Client: The target is phage tail assembly chaperone G from Clostridium cadaveris.

Target sequence: MKITINNKEYKSVKMTRKYYKIYMEAFKQLENKEMYEDDDLDLMIKILVKLYDNNFTEDDINNELSVYEIVYNFMMLQENELLELNKKIEKAQKAFQKSKQ

Starting binder, an antibody Fv with each chain numbered from its own first residue: VH: DVQLQESGPSLVKPSQTLSLTCSVTGDSMGSFFWSWIRKFPGNRLEYMGYVFYDNGPGYNPSLKSRISITRDTSKNQYYLDLNSVTTEDTATYYCANRLLRYWGQGTLVTVSA VL: DIVLTQSPATLSVTPGNSVSLSCRASQSVGTSLHWYQQKSHESPRLLIKAASERLSGIPSRFSGSGSGTDFTLSINSVETEDFGMYFCQQRFLFLRTFGGGTKLEIK

A model of the two together, with the target as the first chain:
């Protein structure tokens, strides 16, 4: 997944089980909230920095991204991972069906 | 106290474009995610799509070629356009917030010759 | 494409008896499964969020359970005001989906 900060593009780390677990713990807390508070945004920012291999800082996000861009990029990490997982599951299911033929 | 209100025509002819407006009041959160949903006469609910702030909308694949969801942040309004309607598009149309907790009252749109 | 399958389609009950409504997801949605009530000529009303969290103002006779793919809404001692349509809904993905609904009607 990619994020742009100050006209520079960054790529997220490989979503290993370790990173996925860290992300999903935060996502579960945040997904059901109607309104985000400063502490919620701070959490999103910390996770984004970690999941982009510390290639930018919390200050970079705080100074360059809107609140809505922070929320969008945080939530898109989950959406992209589920889409990729579904593609892998479908590919494996098709390969299994062929091997039975 | 978030309040949503759908508005638009109640009768549309086949092959025309169905156009609806969602007006939002009382939203202090600076809305970033809004949904359109419809309920068919047989009580089936269908999620039609959403709009997310500066990134493009997402649509139900069954509607992808016919649907457009847009916003006007200055008016706090969100729009649904459904092209080339048929009688099968007769439904009650709702707008709703991100968590689908706050819904408009719904507007019945009949597609009839 | 997360498909939600609700059963039964119709549930006839005498007021005072208890019922359970089922929702099965085509893939895991964790606990992002939510229950709505819709009465005639009304907008859907959120009853239970996140599988088991009852919203403020919802009677305690409503409860939700489950995770992953199998979810249940229970109504203990059904009251006449409870009759109507019940939908499950997932928002694990941005593209939400609804179940086909269960109609709760008087026997």
């Amino acid at each position: 997944m990619k994020i742009t900060i100050n006209n520079k593009e960054y790529k997220s780390v490989k979503m290993t089980r370790k990173y996925y677990k860290i992300y999903m713990e935060a996502f579960k807390q945040l997904e059901n909230k109607e309104m985000y508070e400063d502490d919620d945004l701070d959490l999103m920012i910390k996770i984004l920095v970690k999941l982009y291999d510390n290639n930018f800082t919390e200050d970079d996000i705080n100074n360059e991204l809107s609140v809505y861009e922070i929320v969008y990029n945080f939530m898109m990490l989950q959406e992209n991972e589920l889409l990729e997982l579904n593609k892998k599951i479908e590919k494996a299911q098709k390969a299994f069906q062929k091997s039975k033929q | 106290d978030v309040q949503l209100q759908e508005s638009g025509p109640s009768l549309v002819k086949p092959s025309q474009t169905l156009s609806l407006t969602c007006s939002v009041t009382g939203d202090s959160m600076g809305s970033f995610f809004w949904s359109w949903i419809r309920k068919f006469p047989g009580n089936r609910l269908e999620y039609m799509g959403y709009v997310f702030y500066d990134n493009g909308p997402g649509y139900n694949p069954s509607l992808k070629s016919r649907i457009s969801i847009t916003r006007d942040t200055s008016k706090n309004q969100y729009y649904l356009d459904l092209n080339s309607v048929t009688t099968e598009d007769t439904a009650t149309y709702y707008c709703a917030n991100r968590l689908l907790r706050y819904w408009g009252q719904g507007t019945l749109v009949t597609v009839s010759a | 494409d997360i498909v939600l399958t609700q059963s039964p389609a119709t549930l006839s009950v005498t007021p005072g008896n208890s019922v359970s409504l089922s929702c099965r997801a085509s893939q895991s949605v964790g606990t992002s499964l939510h229950w709505y009530q819709q009465k005639s000529h009304e907008s859907p009303r959120l009853l239970i969020k996140a599988a088991s969290e009852r919203l403020s103002g919802i009677p305690s006779r409503f409860s939700g359970s489950g995770s992953g793919t199998d979810f249940t809404l229970s109504i203990n001692s059904v009251e006449t005001e409870d009759f109507g349509m019940y939908f499950c809904q997932q928002r694990f993905l941005f593209l939400r989906t609804f179940g086909g609904g269960t109609k709760l009607e008087i026997k």

No measured affinity supports any verdict here; structures and outcomes alike are computed predictions.

Client: Would heavy-chain F32->P make the binder better?

Consultant: Probably not; it is predicted to be far worse. F32 sits in the first heavy-chain CDR loop, where its ring lies against the target's Y36, Y68 and V71. With proline there, the model can't place the binder confidently, so no new contacts can be read. My inference is that this greasy, aromatic patch misses the large ring.

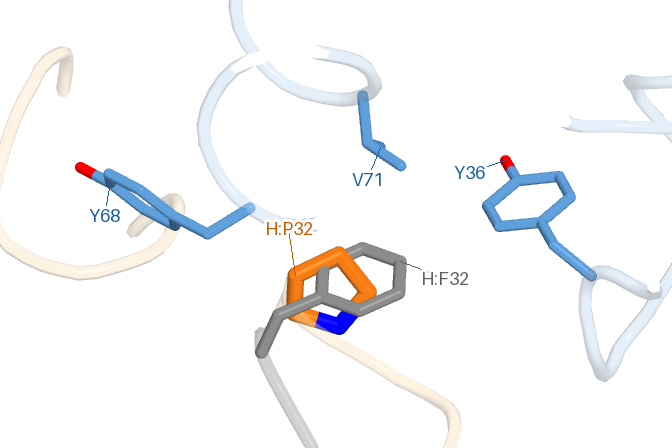
Heavy-chain F32->P, with the old side chain gray, the new one orange and the target's Y36, Y68 and V71 blue. Each close-up shows one of several predicted models, with close polar atoms joined by dashes; a bond that most other predictions lack is treated as absent in the text.

Client: I'm curious whether heavy-chain L99->I leaves the target bound more firmly than the starting design does.

Consultant: No, about as firmly, by prediction, so the starting design stays the reference. L99 is in the third heavy-chain CDR loop, touching the target's N32 and E34. Isoleucine keeps the E34 contact and loses the one to N32. The two side chains are equal in size and equally greasy, which probably explains the small effect.

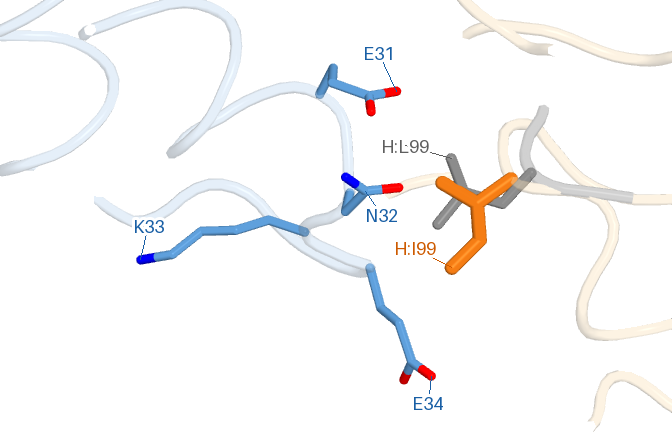
Heavy-chain L99->I beside the target's E31, N32, K33 and E34.

Client: Suppose light-chain F94->K were present. Would this become a poorer binder of the target?

Consultant: Yes, a far poorer one, the predictions say. F94, in the third light-chain CDR loop, packs against the target's M75, M76 and E79, and its backbone hydrogen-bonds to E79. The lysine version has no reliable pose. Lysine could in principle attract E79, but a charged chain is likely a bad trade for a greasy one beside two methionines.

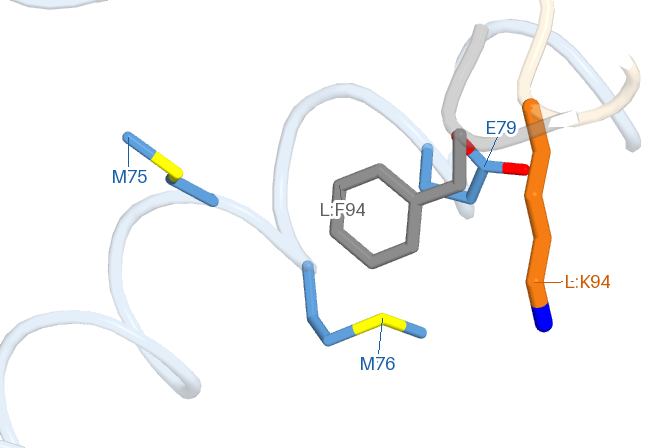
Light-chain F94->K, laid onto the earlier design's pose, near the target's M75, M76 and E79.

Client: Tell me whether heavy-chain F32->V leaves the binder binding better or worse than the best design so far.

Consultant: Far worse, as modelled. Valine is greasy, unlike a polar replacement, yet the pose is again too uncertain to show what replaces the phenylalanine's contacts with the target's Y36, Y68 and V71. Valine is much smaller and has no ring, so greasiness alone seems not to be enough here.

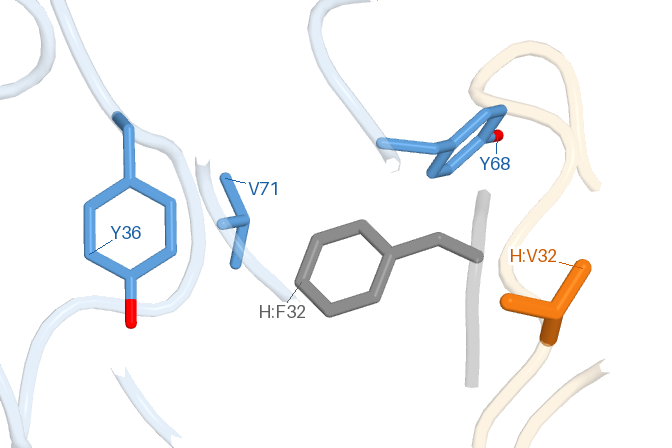
Heavy-chain F32->V near the target's Y36, Y68 and V71.

Client: Would heavy-chain R98->F make the binder better?

Consultant: Probably not; it is predicted to be worse. R98, in the third heavy-chain CDR loop, has a side chain that hydrogen-bonds to the backbone of the target's E31 and K33 and to Y36, and also lies against Y36. The phenylalanine candidate has no dependable pose. Its side chain can't form hydrogen bonds like those, which is the likely cost.

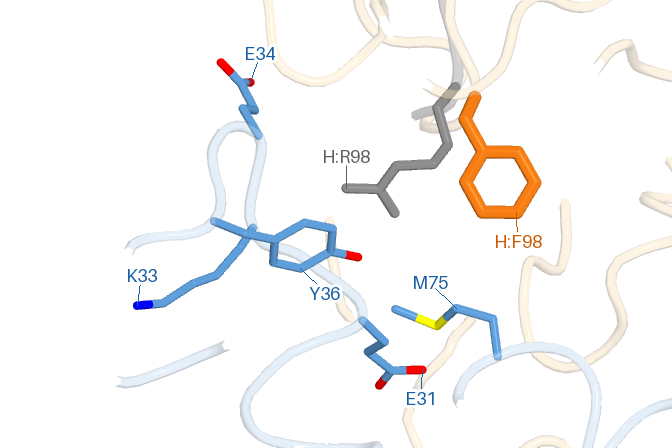
Heavy-chain R98->F near the target's E31, K33, E34, Y36 and M75.

Client: I'd appreciate your insight on light-chain G30->S + L93->R. Does the pair leave the target bound more firmly than the best design so far?

Consultant: Yes, more firmly, by prediction, and both mutations are carried forward. Position 30, in the first light-chain CDR loop, goes from no steady contact to a serine hydrogen bond with the target's K28. Position 93, in the third, still packs against L82, now through arginine. A positive charge may also suit the nearby E79, but the pair came together, so neither mutation can claim the credit.

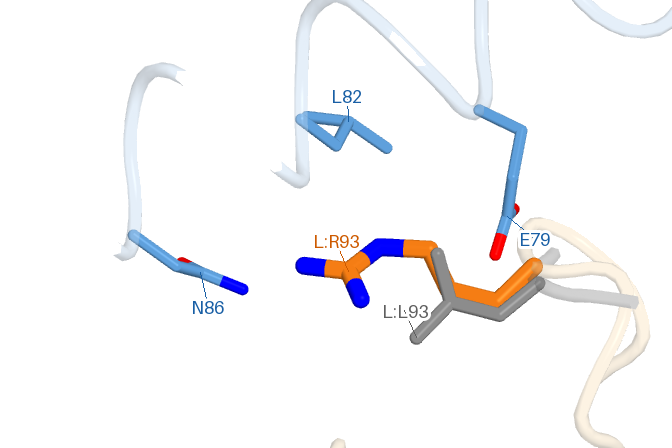
Light-chain L93->R, from the candidate that also carries G30->S, near the target's E79, L82 and N86.

Client: Suppose heavy-chain L99->F + light-chain R93->L were present. Would this become a poorer binder?

Consultant: Yes, far poorer, as computed. The second mutation restores the original leucine at 93, while the first puts a bulky ring where L99 touches the target's N32 and E34. Neither new side chain has a trustworthy placement, and the candidate can't tell us which change does the harm.

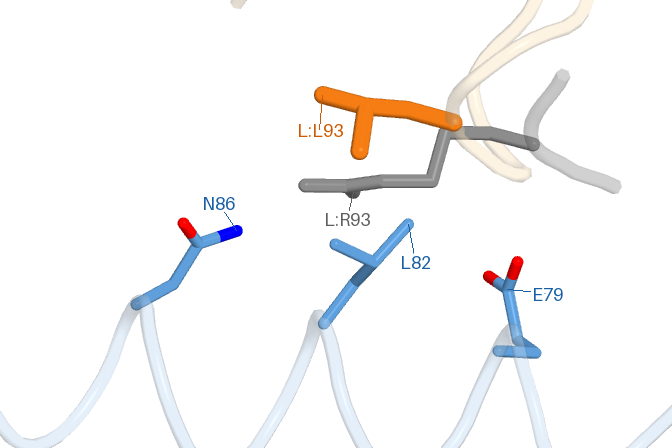
Light-chain R93->L, from the candidate that also carries heavy-chain L99->F, laid onto the earlier design's pose near the target's E79, L82 and N86.

Client: Tell me whether heavy-chain M29->I leaves the binder better or worse than the best design so far.

Consultant: Far worse, the predictions say, and the contacts don't explain why. M29, in the first heavy-chain CDR loop, only grazes the target's Y68 in the current best, and the isoleucine version has no clear pose. Isoleucine is stiffer than methionine, which might disturb the loop, but that is a guess.

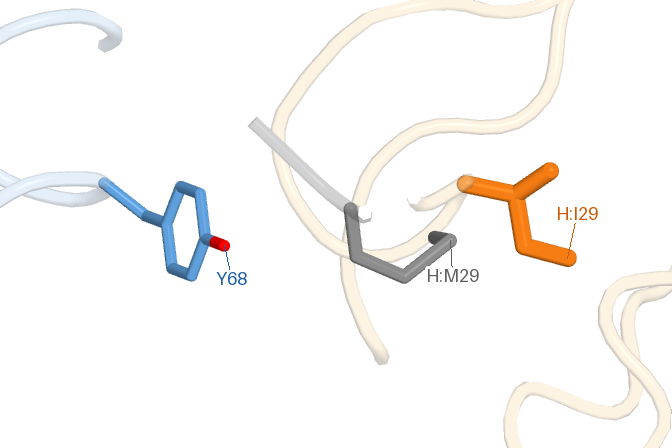
Heavy-chain M29->I, laid onto the earlier design's pose, near the target's Y68.

Client: Would heavy-chain N55->D make the binder better?

Consultant: Probably not; it is predicted to be far worse. N55, in the second heavy-chain CDR loop, rests against the target's Y72. Aspartate is nearly the same size, but the model no longer settles on a pose. The main difference is a new negative charge, which is probably unwelcome on a target surface with several glutamates.

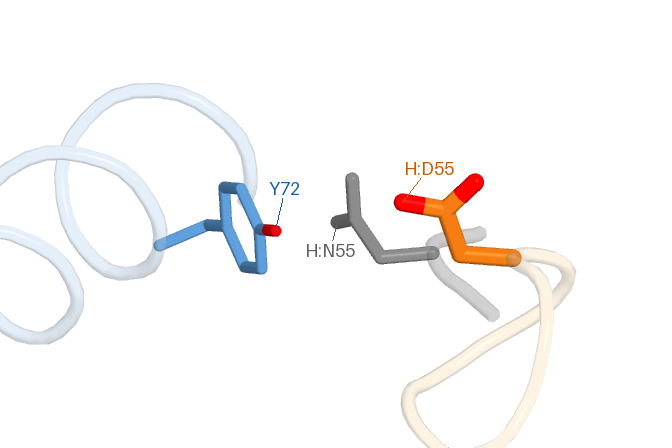
Heavy-chain N55->D, laid onto the earlier design's pose, near the target's Y72.

Client: I'm curious whether heavy-chain Y53->P leaves the target bound more firmly than the best design so far.

Consultant: No, about equally firmly, by prediction, so it isn't adopted. Y53, also in the second heavy-chain CDR loop, packs on the target's Y68, and so does the proline. The pose shifts around it: heavy-chain R101 gains a salt bridge with E34 and light-chain S32 a hydrogen bond to E31, while light-chain F92 and R93 lose L82. Those gains and losses may roughly cancel.

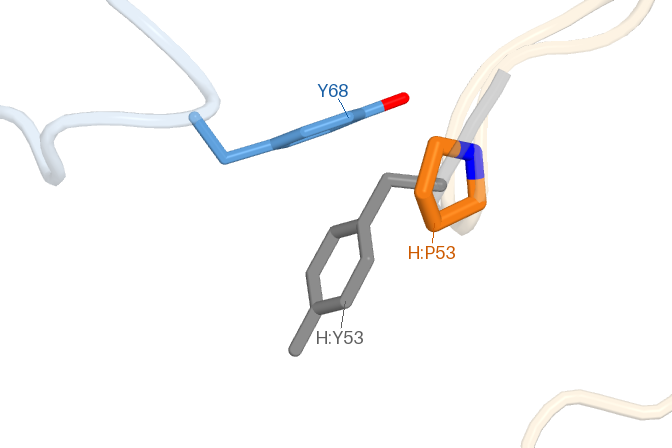
Heavy-chain Y53->P near the target's Y68.

Client: Suppose light-chain F94->L were present. Would this become a poorer binder?

Consultant: No, a better one, as modelled, and it becomes the best design so far. Leucine still packs on the target's M75 and E79 and keeps the backbone hydrogen bond to E79, though it gives up M76. Elsewhere, heavy-chain F52 reaches M75, and heavy-chain R101 forms a salt bridge with E34. A smaller greasy side chain plausibly fits this spot while letting its neighbors settle.

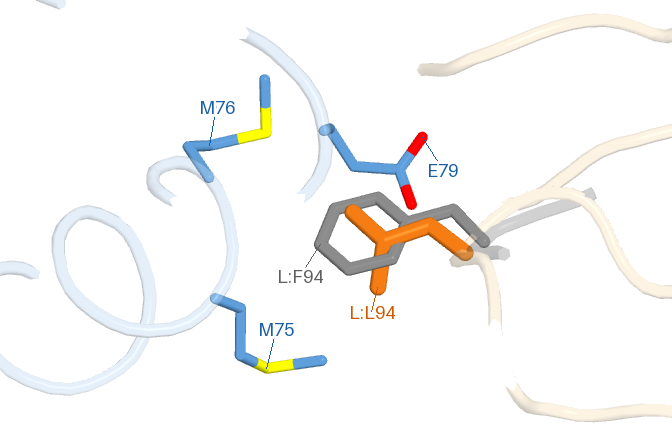
Light-chain F94->L near the target's M75, M76 and E79.

Client: Tell me whether heavy-chain F32->P, tried again in this new background, leaves the binder better or worse.

Consultant: Worse, by prediction, though not by as much as in the starting design. This time the pose is readable. The phenylalanine touches the target's Y36, V67, Y68 and V71; the proline keeps only Y68. Backbone hydrogen bonds from heavy-chain M29 and G30 to Y68 appear, but they evidently don't make up for the lost greasy contact.

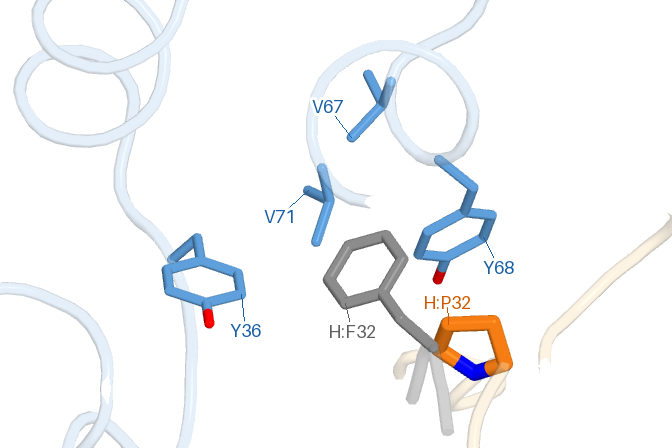
Heavy-chain F32->P in the later background, near the target's Y36, V67, Y68 and V71.

Client: Would heavy-chain D54->N make the binder better?

Consultant: Probably, yes; it is predicted to be better and is carried forward. Position 54, in the second heavy-chain CDR loop, packs on the target's Y68 before and after, so the listed contacts don't account for the gain. What changes is the charge: asparagine removes a negative one close to the target's E69, which likely eases repulsion.

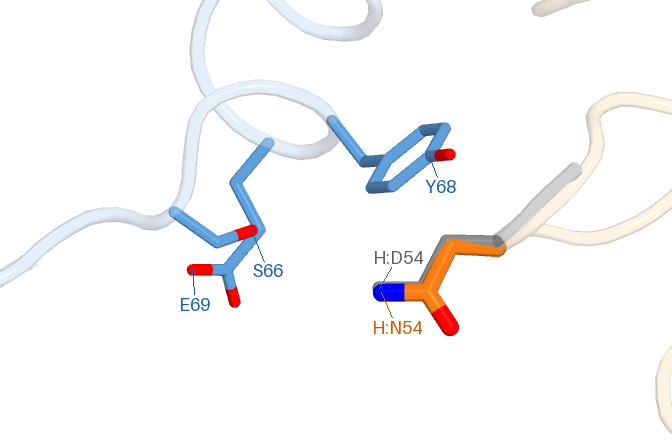
Heavy-chain D54->N near the target's S66, Y68 and E69.

Client: I'm curious whether heavy-chain L99->F, now on its own, leaves the target bound more firmly than the best design so far.

Consultant: No, less firmly, by prediction. Phenylalanine touches the target's N32, K33 and E34, one residue more than leucine does, yet the candidate still ranks lower. The ring is probably too bulky for this mostly polar stretch. More contact is not automatically better contact.

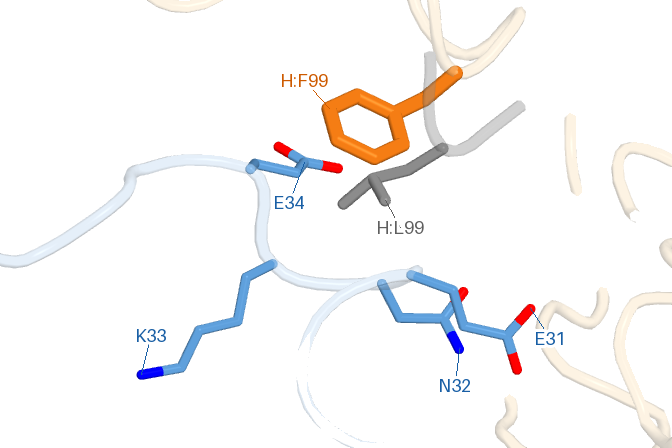
Heavy-chain L99->F near the target's E31, N32, K33 and E34.

Client: Suppose light-chain A50->L were present. Would this become a poorer binder?

Consultant: Yes, far poorer, as computed. A50, in the second light-chain CDR loop, scarcely meets the target's N32, and leucine packs on it properly. But heavy-chain F32 loses Y36 and V67, and heavy-chain F33 loses M75. The larger side chain probably wedges the binder away from better contacts.

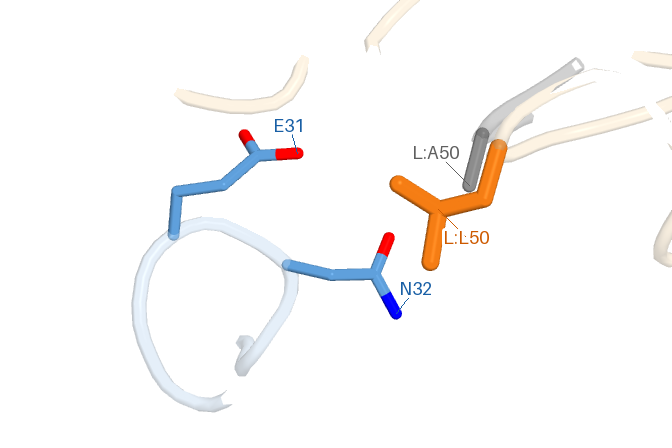
Light-chain A50->L near the target's E31 and N32.

Client: Tell me whether heavy-chain R98->D leaves the binder better or worse than the best design so far.

Consultant: Worse, the predictions say. The arginine's hydrogen bonds to Y36 and to the backbone of E31 and K33 vanish, along with its packing on Y36 and M75, and the aspartate makes no steady contact. Light-chain S30 and T31 pick up hydrogen bonds to E31, but that doesn't rescue it. A negative charge near E31 and E34 is a likely problem.

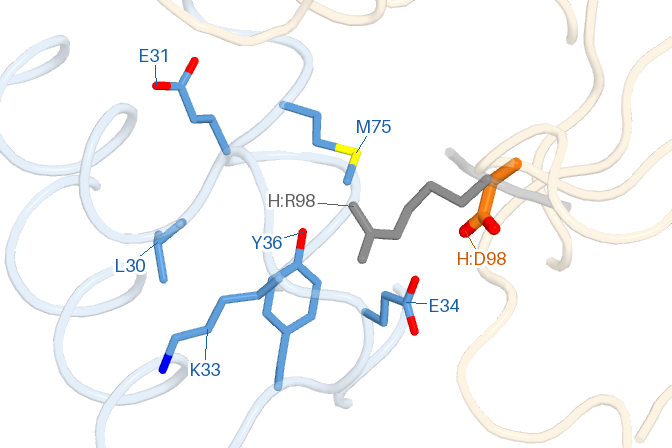
Heavy-chain R98->D near the target's L30, E31, K33, E34, Y36 and M75.

Client: So which design comes out best overall?

Consultant: The one carrying light-chain G30->S, L93->R and F94->L plus heavy-chain D54->N. It is predicted to be far better than the starting design, with moderate confidence in its modelled interface.

Final sequence: VH: DVQLQESGPSLVKPSQTLSLTCSVTGDSMGSFFWSWIRKFPGNRLEYMGYVFYNNGPGYNPSLKSRISITRDTSKNQYYLDLNSVTTEDTATYYCANRLLRYWGQGTLVTVSA VL: DIVLTQSPATLSVTPGNSVSLSCRASQSVSTSLHWYQQKSHESPRLLIKAASERLSGIPSRFSGSGSGTDFTLSINSVETEDFGMYFCQQRFRLLRTFGGGTKLEIK

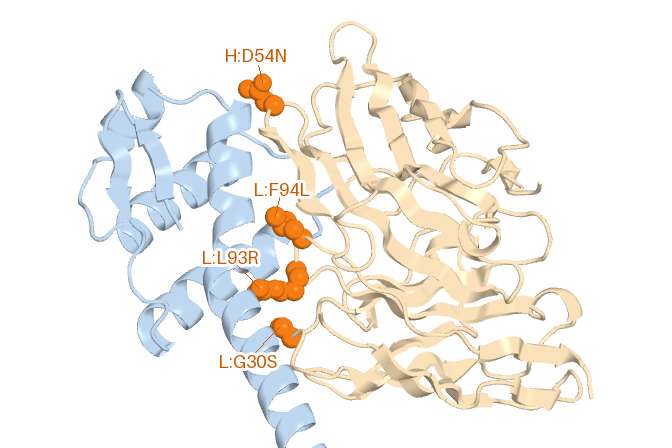
The whole final complex, with the target pale blue, the binder pale orange and the side chains that differ from the start as orange spheres.

Client: What does this target want from a binder?

Consultant: The predictions favor a large aromatic at heavy-chain 32, against the target's Y36, V67, Y68 and V71; neither proline nor valine replaces it. They favor arginine at heavy-chain 98, where its hydrogen bonds reach E31, K33 and Y36, and both phenylalanine and aspartate fall short. At heavy-chain 99, a mid-sized greasy side chain serves: leucine and isoleucine rank alike, while phenylalanine alone ranks worse.

At light-chain 94, beside M75 and E79, leucine is favored over phenylalanine, and lysine is to be avoided. At heavy-chain 54 and 55, neutral asparagine is favored over aspartate, in keeping with a target rich in glutamates. Light-chain S30 and R93 are worth keeping as a pair, since their separate effects are unknown; in the final model R93 forms a salt bridge with E79. Light-chain 50 should stay small. Heavy-chain M29 is best left alone, for reasons the contacts don't show, while heavy-chain 53 tolerates proline in place of tyrosine. Light-chain R91, which pairs with E31, and F92, which packs on M24, F27 and L82, also look important in the model, but no mutation tests them.